Side-chain edits to a minibinder against a Mimiviridae NUDIX hydrolase

The target is a NUDIX hydrolase from Mimiviridae, or possibly one domain of it. The site comprises a helix near its C-terminus, a stretch of strand and loop, and its N-terminal tail.

Target sequence: MSLPVPHCAGIIVFKGEETVLVSTDRGNLSFPKGKRNKGETDLQTAWRETNEETGLTQEHIKLLEGVYFDEYTRKGNLSVRYFVGVLIKEHKNFTFDPTELACVAWYCVEDACKLEKLKEERREILKKAYEIYKQI

Starting binder, 94 residues: LEGLSPRLREMIENDLRMIRDSAAEYQADPNNEDVVIKLIARMLAYLVHLKFDLGDSPEAQRIRAEYDPGVDRRLAEAKENLARVLAEEAAAAQ

Co-folded model of the target and the binder:
Amino acid sequence: MSLPVPHCAGIIVFKGEETVLVSTDRGNLSFPKGKRNKGETDLQTAWRETNEETGLTQEHIKLLEGVYFDEYTRKGNLSVRYFVGVLIKEHKNFTFDPTELACVAWYCVEDACKLEKLKEERREILKKAYEIYKQI
Amino acid sequence: LEGLSPRLREMIENDLRMIRDSAAEYQADPNNEDVVIKLIARMLAYLVHLKFDLGDSPEAQRIRAEYDPGVDRRLAEAKENLARVLAEEAAAAQ
């Protein structure tokens, strides 16, 4: 039995006690994520969107295989699947399209869990993902 | 898993399947650090999903009672094995 296919996918990336968040010109925060292209798996989508939105690649991030957290629409449909990864290689600067994103930055997880611009469902997902990351 | 919404049932069924798959890989290669970490991560994901997504309903309590003792025991054993693997690698590197 297979899982439903998400509309979007992304990667929650940890470094130390920090995670990467992105924002658009409207200021709402999210993890790196985006819409699935025709023919992509959810994991392929997650990598592509993370690479596009941060510049981080498979050289920088090691995934926790099999670990994911799902975000749902108000109607209960699967909206986003977030994989979880750890930064394993130093990077200089984020690279992203400034016409699509206003900001990409590391946030302290503790602070991020209190941000109104990171909606409650995402704050809960961050807490869940961080709880696993801390024990690996 | 009776009594859970289809979404939650599929989530837990998938978590348990992933643990079973990783446990088989672990039995075949128990000294591989990456394999041991993968099994640990999948068991933790299951426990976190239960803790945060199922809440305290009677159905959630039944699921925890049936599965958590087995998962908790296996997690403790896998963590002990990981500690051993890391210690042996450190000793060999000296």

The binder's second helix lies against target residues Lys62 to Phe69 and Lys128 to Gln135, with further contacts from its first and third helices. All structures are computed, and every statement about binding rests on a prediction for the interface, not a measurement. Each variant is built on and compared with the baseline, the best design up to that point. Edited residues always belong to the binder.

Ala45 to Met, in the second helix, is predicted to boost binding greatly. Alanine reaches only target Val67, whereas methionine also packs against target Phe69 and Ile132. The longer side chain probably fills hydrophobic space between the target's loop and helix, outweighing the contacts that binder Met18 and His49 lose. This variant becomes the baseline.

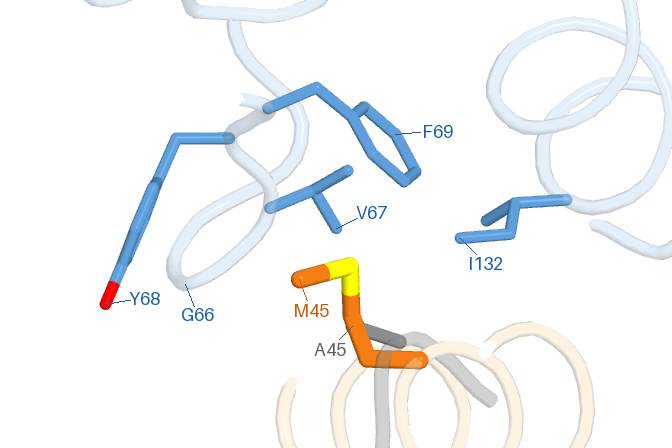
Ala45 to Met near target Val67, Phe69 and Ile132, with the old side chain gray, the new one orange and target residues blue. Only one of the repeated predictions is pictured each time, with dashes for its possible hydrogen bonds; a bond that most other predictions lack is treated as absent in the text.

Ala41 to Ile with Lys51 to Met is predicted to diminish binding. Isoleucine gains packing against target Leu64, Val67 and Ile136, but the uncharged methionine gives up the salt bridge to target Glu131. Binder Asp34 also loses its bridge to target Lys62. The lost charge pairing may outweigh the new packing, although the edits cannot be separated.

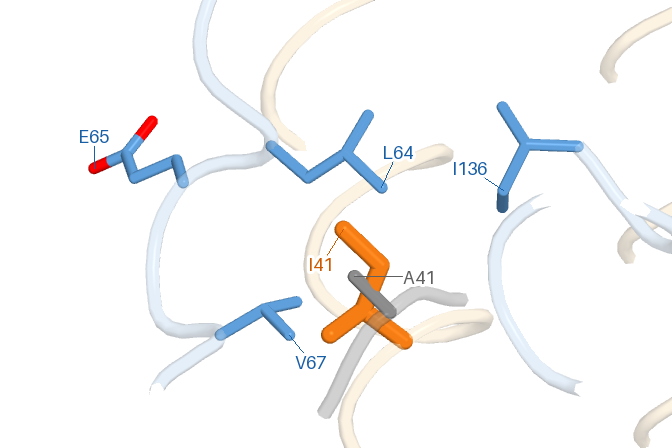
Ala41 to Ile near target Leu64, Val67 and Ile136.

In the first helix, Met18 to Phe is predicted to boost binding. Methionine has no stable target contact in this baseline, while phenylalanine rests against target Tyr68, plausibly because one aromatic ring offers a broad surface to the other. The edit is carried forward.

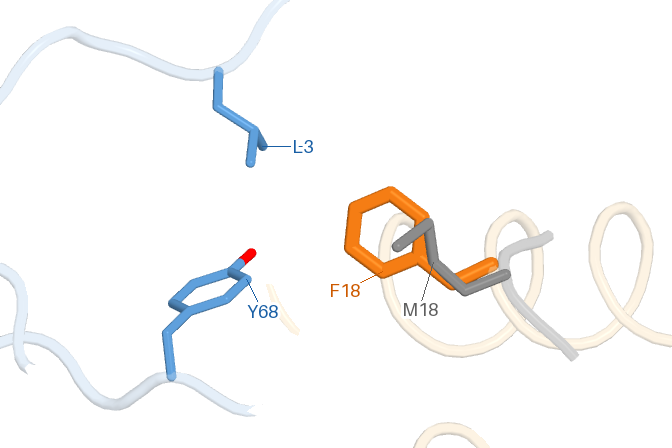
Met18 to Phe near target Leu3 and Tyr68.

Together, Asp34 to Asn and Leu44 to Phe are predicted to diminish binding sharply. Asparagine forms a hydrogen bond to target Lys62, which the aspartate only grazes in the baseline. Phenylalanine, however, loses leucine's contact with target Ile136, and nearby binder Val48 loses much of its packing, suggesting a poor fit for the ring.

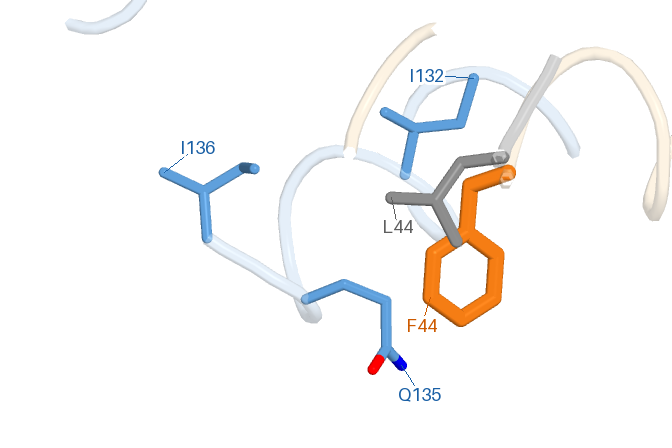
Leu44 to Phe near target Ile132, Gln135 and Ile136.

Lys38 to Asn with Arg42 to Phe is also predicted to diminish binding by a large margin. Asparagine still touches target Glu65 but cannot form lysine's salt bridge. Phenylalanine settles against target Gly66, while binder Phe18 parts from target Tyr68. Either edit could be responsible.

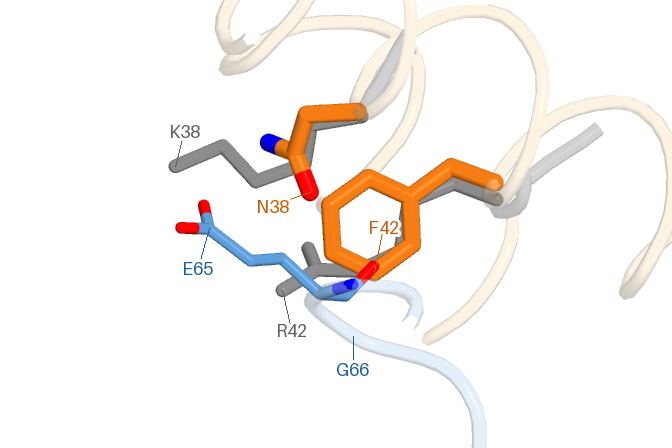
Lys38 to Asn and Arg42 to Phe near target Glu65 and Gly66.

For Phe52 to Ile, the prediction is diminished binding. The ring spans target Lys127, Lys128 and Glu131, whose long side chains offer nonpolar surface beneath their charged tips. The smaller isoleucine reaches only Lys128, and binder Lys51 loses its salt bridge to Glu131. This part of the target helix appears to need broad coverage.

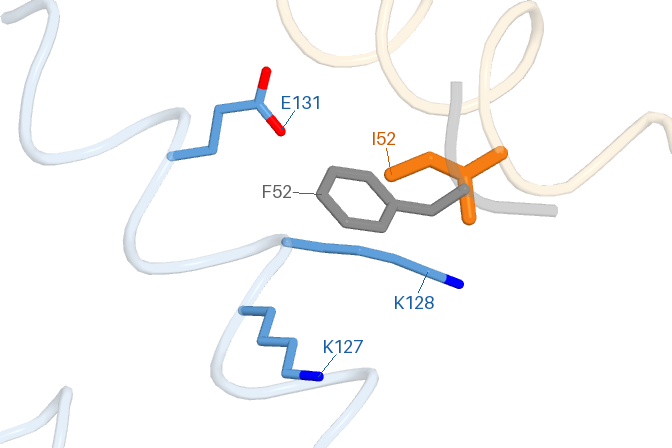
Phe52 to Ile near target Lys127, Lys128 and Glu131.

Ile37 to Phe is predicted to diminish binding. Isoleucine only brushes target Ile136, whereas the ring packs against target Leu64, Glu65 and Ile136. The local contacts do not explain the result, although binder Phe18 loses target Tyr68, so the added bulk may shift the binder.

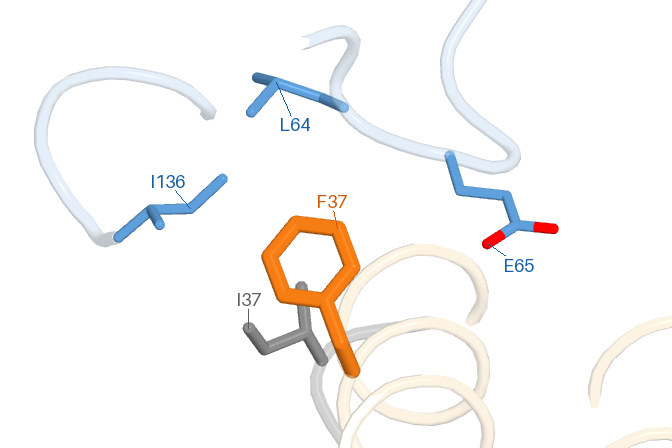
Ile37 to Phe near target Leu64, Glu65 and Ile136.

Leu44 to Ile, combined with Lys79 to His in the third helix, is predicted to diminish binding greatly. Isoleucine, which branches closer to the backbone, misses target Ile136, and binder Val48 loses target Ile132. Histidine touches target Gln135 without lysine's hydrogen bond. Both changes may contribute.

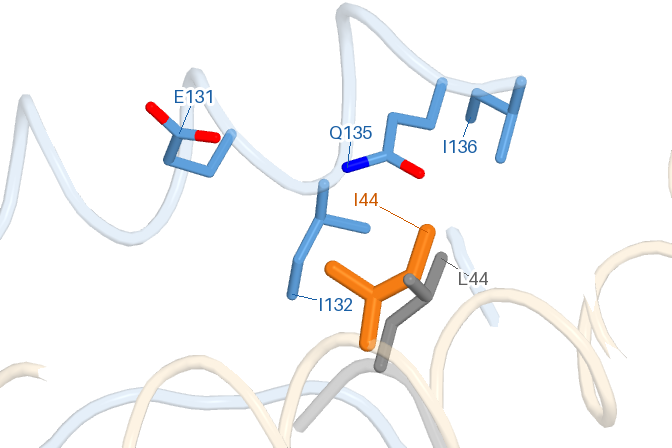
Leu44 to Ile near target Ile132, Gln135 and Ile136.

The reversion Met45 to Ala is predicted to diminish binding sharply. Packing at this position shrinks to target Val67 alone, and binder Leu44 and Lys51 lose their links to target Ile136 and Glu131, respectively. New contacts elsewhere do not compensate, supporting the view that methionine anchors the helix.

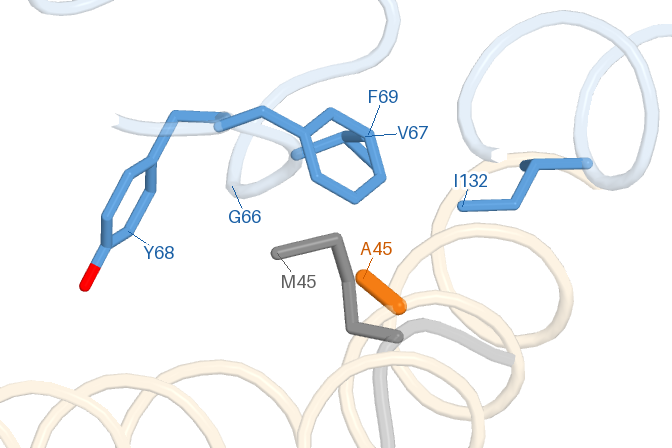
Met45 to Ala near target Val67, Phe69 and Ile132.

Arg42 to Asn is predicted to diminish binding. Both side chains make only glancing contact near target Gly66, so the direct contacts offer little explanation. The effect may be indirect, since binder Phe18 loses target Tyr68 and binder Val48 loses target Glu131.

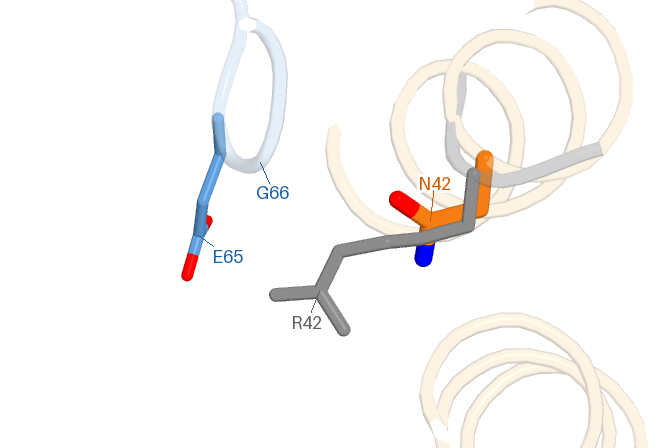
Arg42 to Asn near target Glu65 and Gly66.

With Arg7 to Gln and Ile40 to Phe, predicted binding is greatly diminished. The shorter glutamine gives up arginine's packing against target Tyr72. Phenylalanine meets target Gln135 and Ile136, where isoleucine makes little contact. The cost could come from losing Tyr72 or from crowding by the ring.

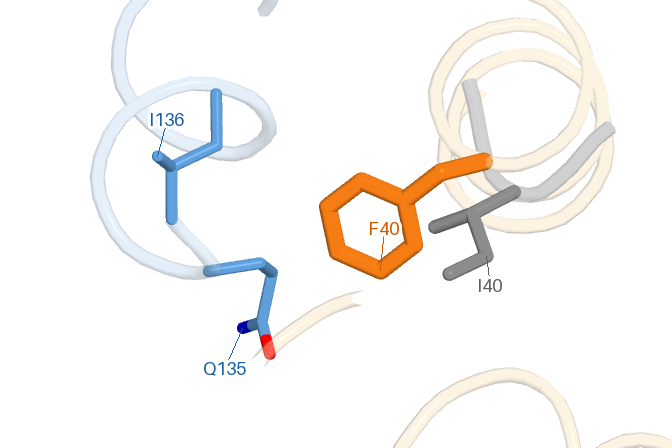
Ile40 to Phe near target Gln135 and Ile136.

Arg7 to Tyr with Lys38 to Glu is likewise predicted to diminish binding greatly. Tyrosine scarcely reaches target Tyr72, and glutamate replaces the salt bridge to target Glu65 with a pairing of negative charges. Repulsion is a likely contributor, though its share is not isolated.

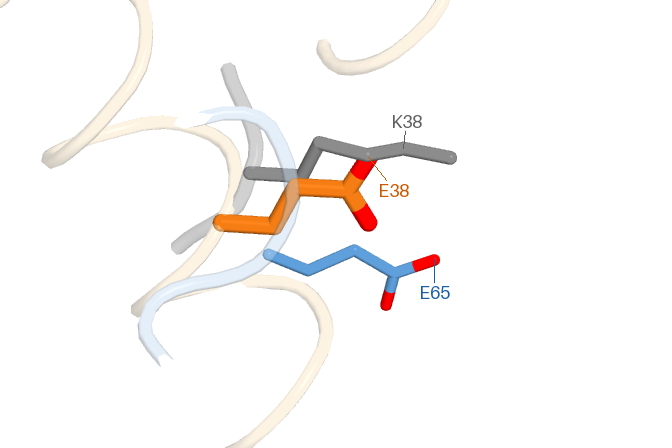
Lys38 to Glu near target Glu65.

On its own, Leu44 to Phe is predicted to diminish binding sharply. The ring again keeps target Ile132 and Gln135 but misses Ile136, and binder Val48 loses target Glu131. This edit could therefore account for the earlier result with Asp34 to Asn. Since isoleucine also misses Ile136, leucine's particular shape seems to matter.

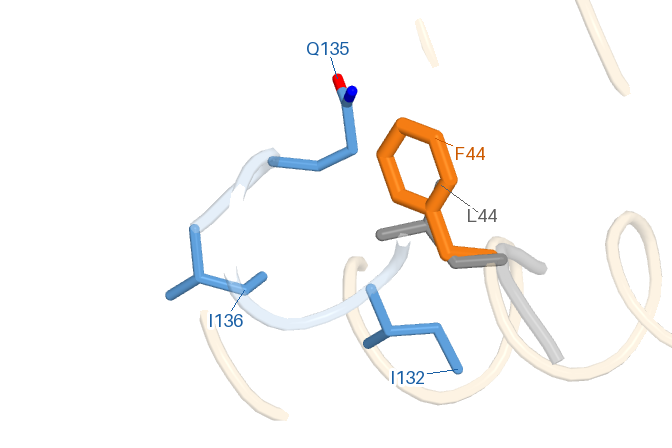
Leu44 to Phe near target Ile132, Gln135 and Ile136.

In the third helix, Ala60 to Gly with Lys79 to Arg is predicted to boost binding. Position 60 has no persistent target contact before or after. Arginine retains the hydrogen bond to target Gln135 and adds one to its backbone, as its forked tip allows. That is the likelier cause, though unproven, and both edits enter the baseline.

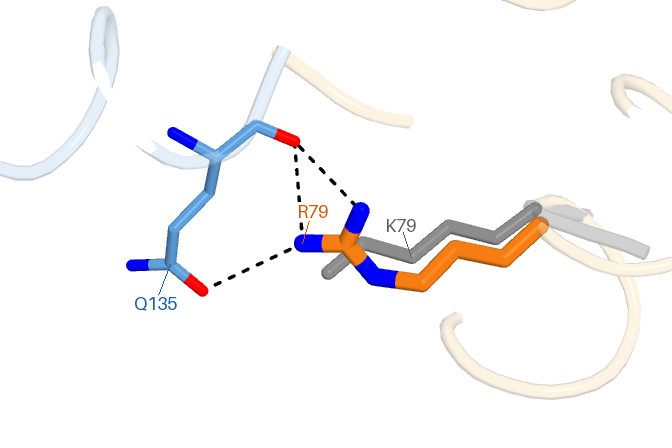
Lys79 to Arg near target Gln135.

Pairing Met45 to Ala with Asp53 to Glu is predicted to diminish binding greatly. Alanine forfeits methionine's contacts in this baseline with target Tyr68 and Ile132. Glutamate keeps aspartate's charge but loses the salt bridge to target Lys128. The reversion alone was already costly, so the effect of glutamate remains uncertain.

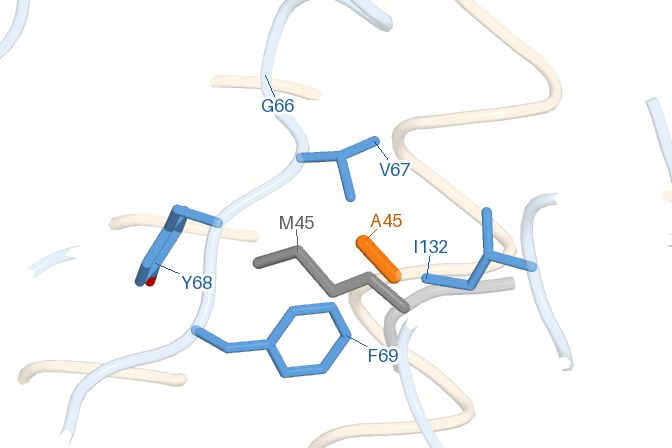
Met45 to Ala near target Val67, Tyr68 and Ile132.

Phe18 to Ile is predicted to diminish binding. Isoleucine leaves target Tyr68 and only skims target Gly66. Binder Asn14 gains a hydrogen bond to Tyr68, but this apparently does not replace the aromatic packing.

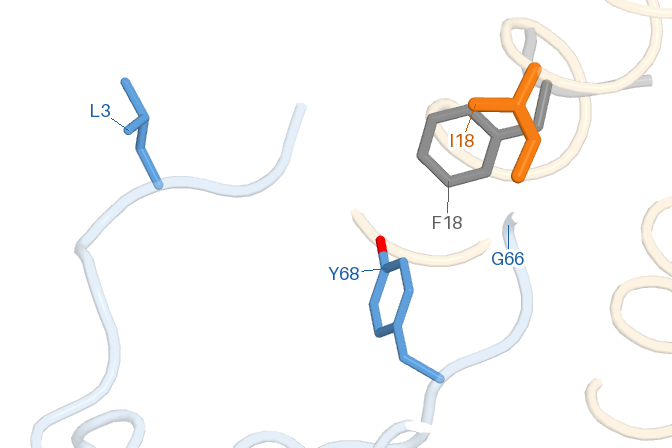
Phe18 to Ile near target Gly66 and Tyr68.

Leu39 to Phe and Leu47 to Lys, both in the second helix, are together predicted to boost binding. Neither position holds a target contact before or after, so any benefit is presumably indirect. Binder Ile37 now packs against target Ile136, and binder Arg42 packs against target Gly66 and hydrogen bonds to its backbone, perhaps because the helix sits differently. Both edits are kept.

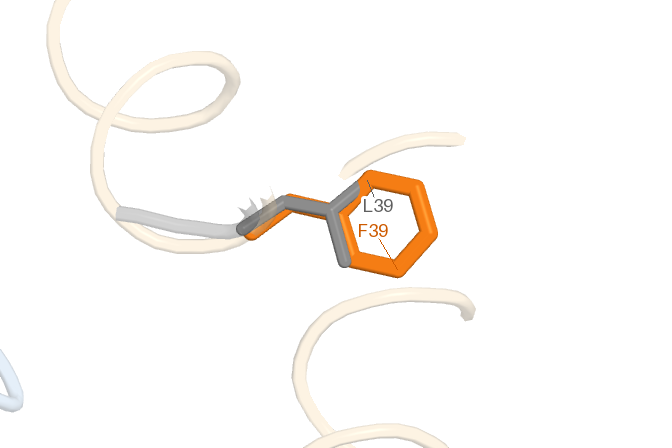
Leu39 to Phe, with no target residue close enough to be drawn.

Phe18 to Met with Lys38 to Gln is predicted to diminish binding. Methionine touches target Gly66 in place of the ring's partners, target Leu3 and Tyr68. Neutral glutamine stays against target Glu65 without a salt bridge. Both losses echo earlier variants, and both may contribute.

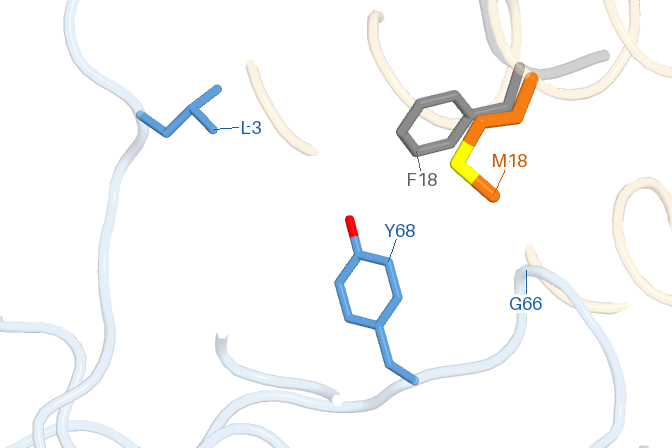
Phe18 to Met near target Leu3, Gly66 and Tyr68.

The best design overall carries Met18 to Phe, Leu39 to Phe, Ala45 to Met, Leu47 to Lys, Ala60 to Gly and Lys79 to Arg. Together these are predicted to boost binding greatly over the starting binder, and the interface is modelled with confidence.

Final sequence: LEGLSPRLREMIENDLRFIRDSAAEYQADPNNEDVVIKFIARMLMYKVHLKFDLGDSPEGQRIRAEYDPGVDRRLAEARENLARVLAEEAAAAQ

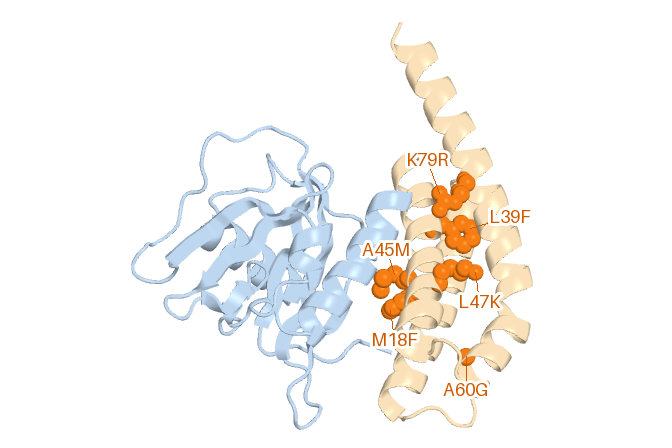
The final complex, with the target pale blue, the binder pale orange and side chains that differ from the start as orange spheres.

For this target, the predictions favor a closely fitted hydrophobic center on the binder's second helix. Position 45 needs a long nonpolar side chain such as methionine to reach target Val67, Phe69 and Ile132, and position 44 suits leucine against target Ile132 and Ile136, with binder Val48 packed alongside. Phenylalanine is favored at 18, against target Tyr68, and at 52, across target Lys127, Lys128 and Glu131.

Around this center, the favored designs pair binder Lys38 with target Glu65, binder Lys51 with target Glu131 and binder Asp53 with target Lys128. They also place binder arginines at 7, 42 and 79, against target Tyr72, Gly66 and Gln135. Apart from position 42, this polar evidence comes from combined edits and is less certain. The predictions argue against shrinking positions 45 or 52, losing the ring at 18, placing phenylalanine at 37 or 44, and removing or reversing the positive charge facing target Glu65.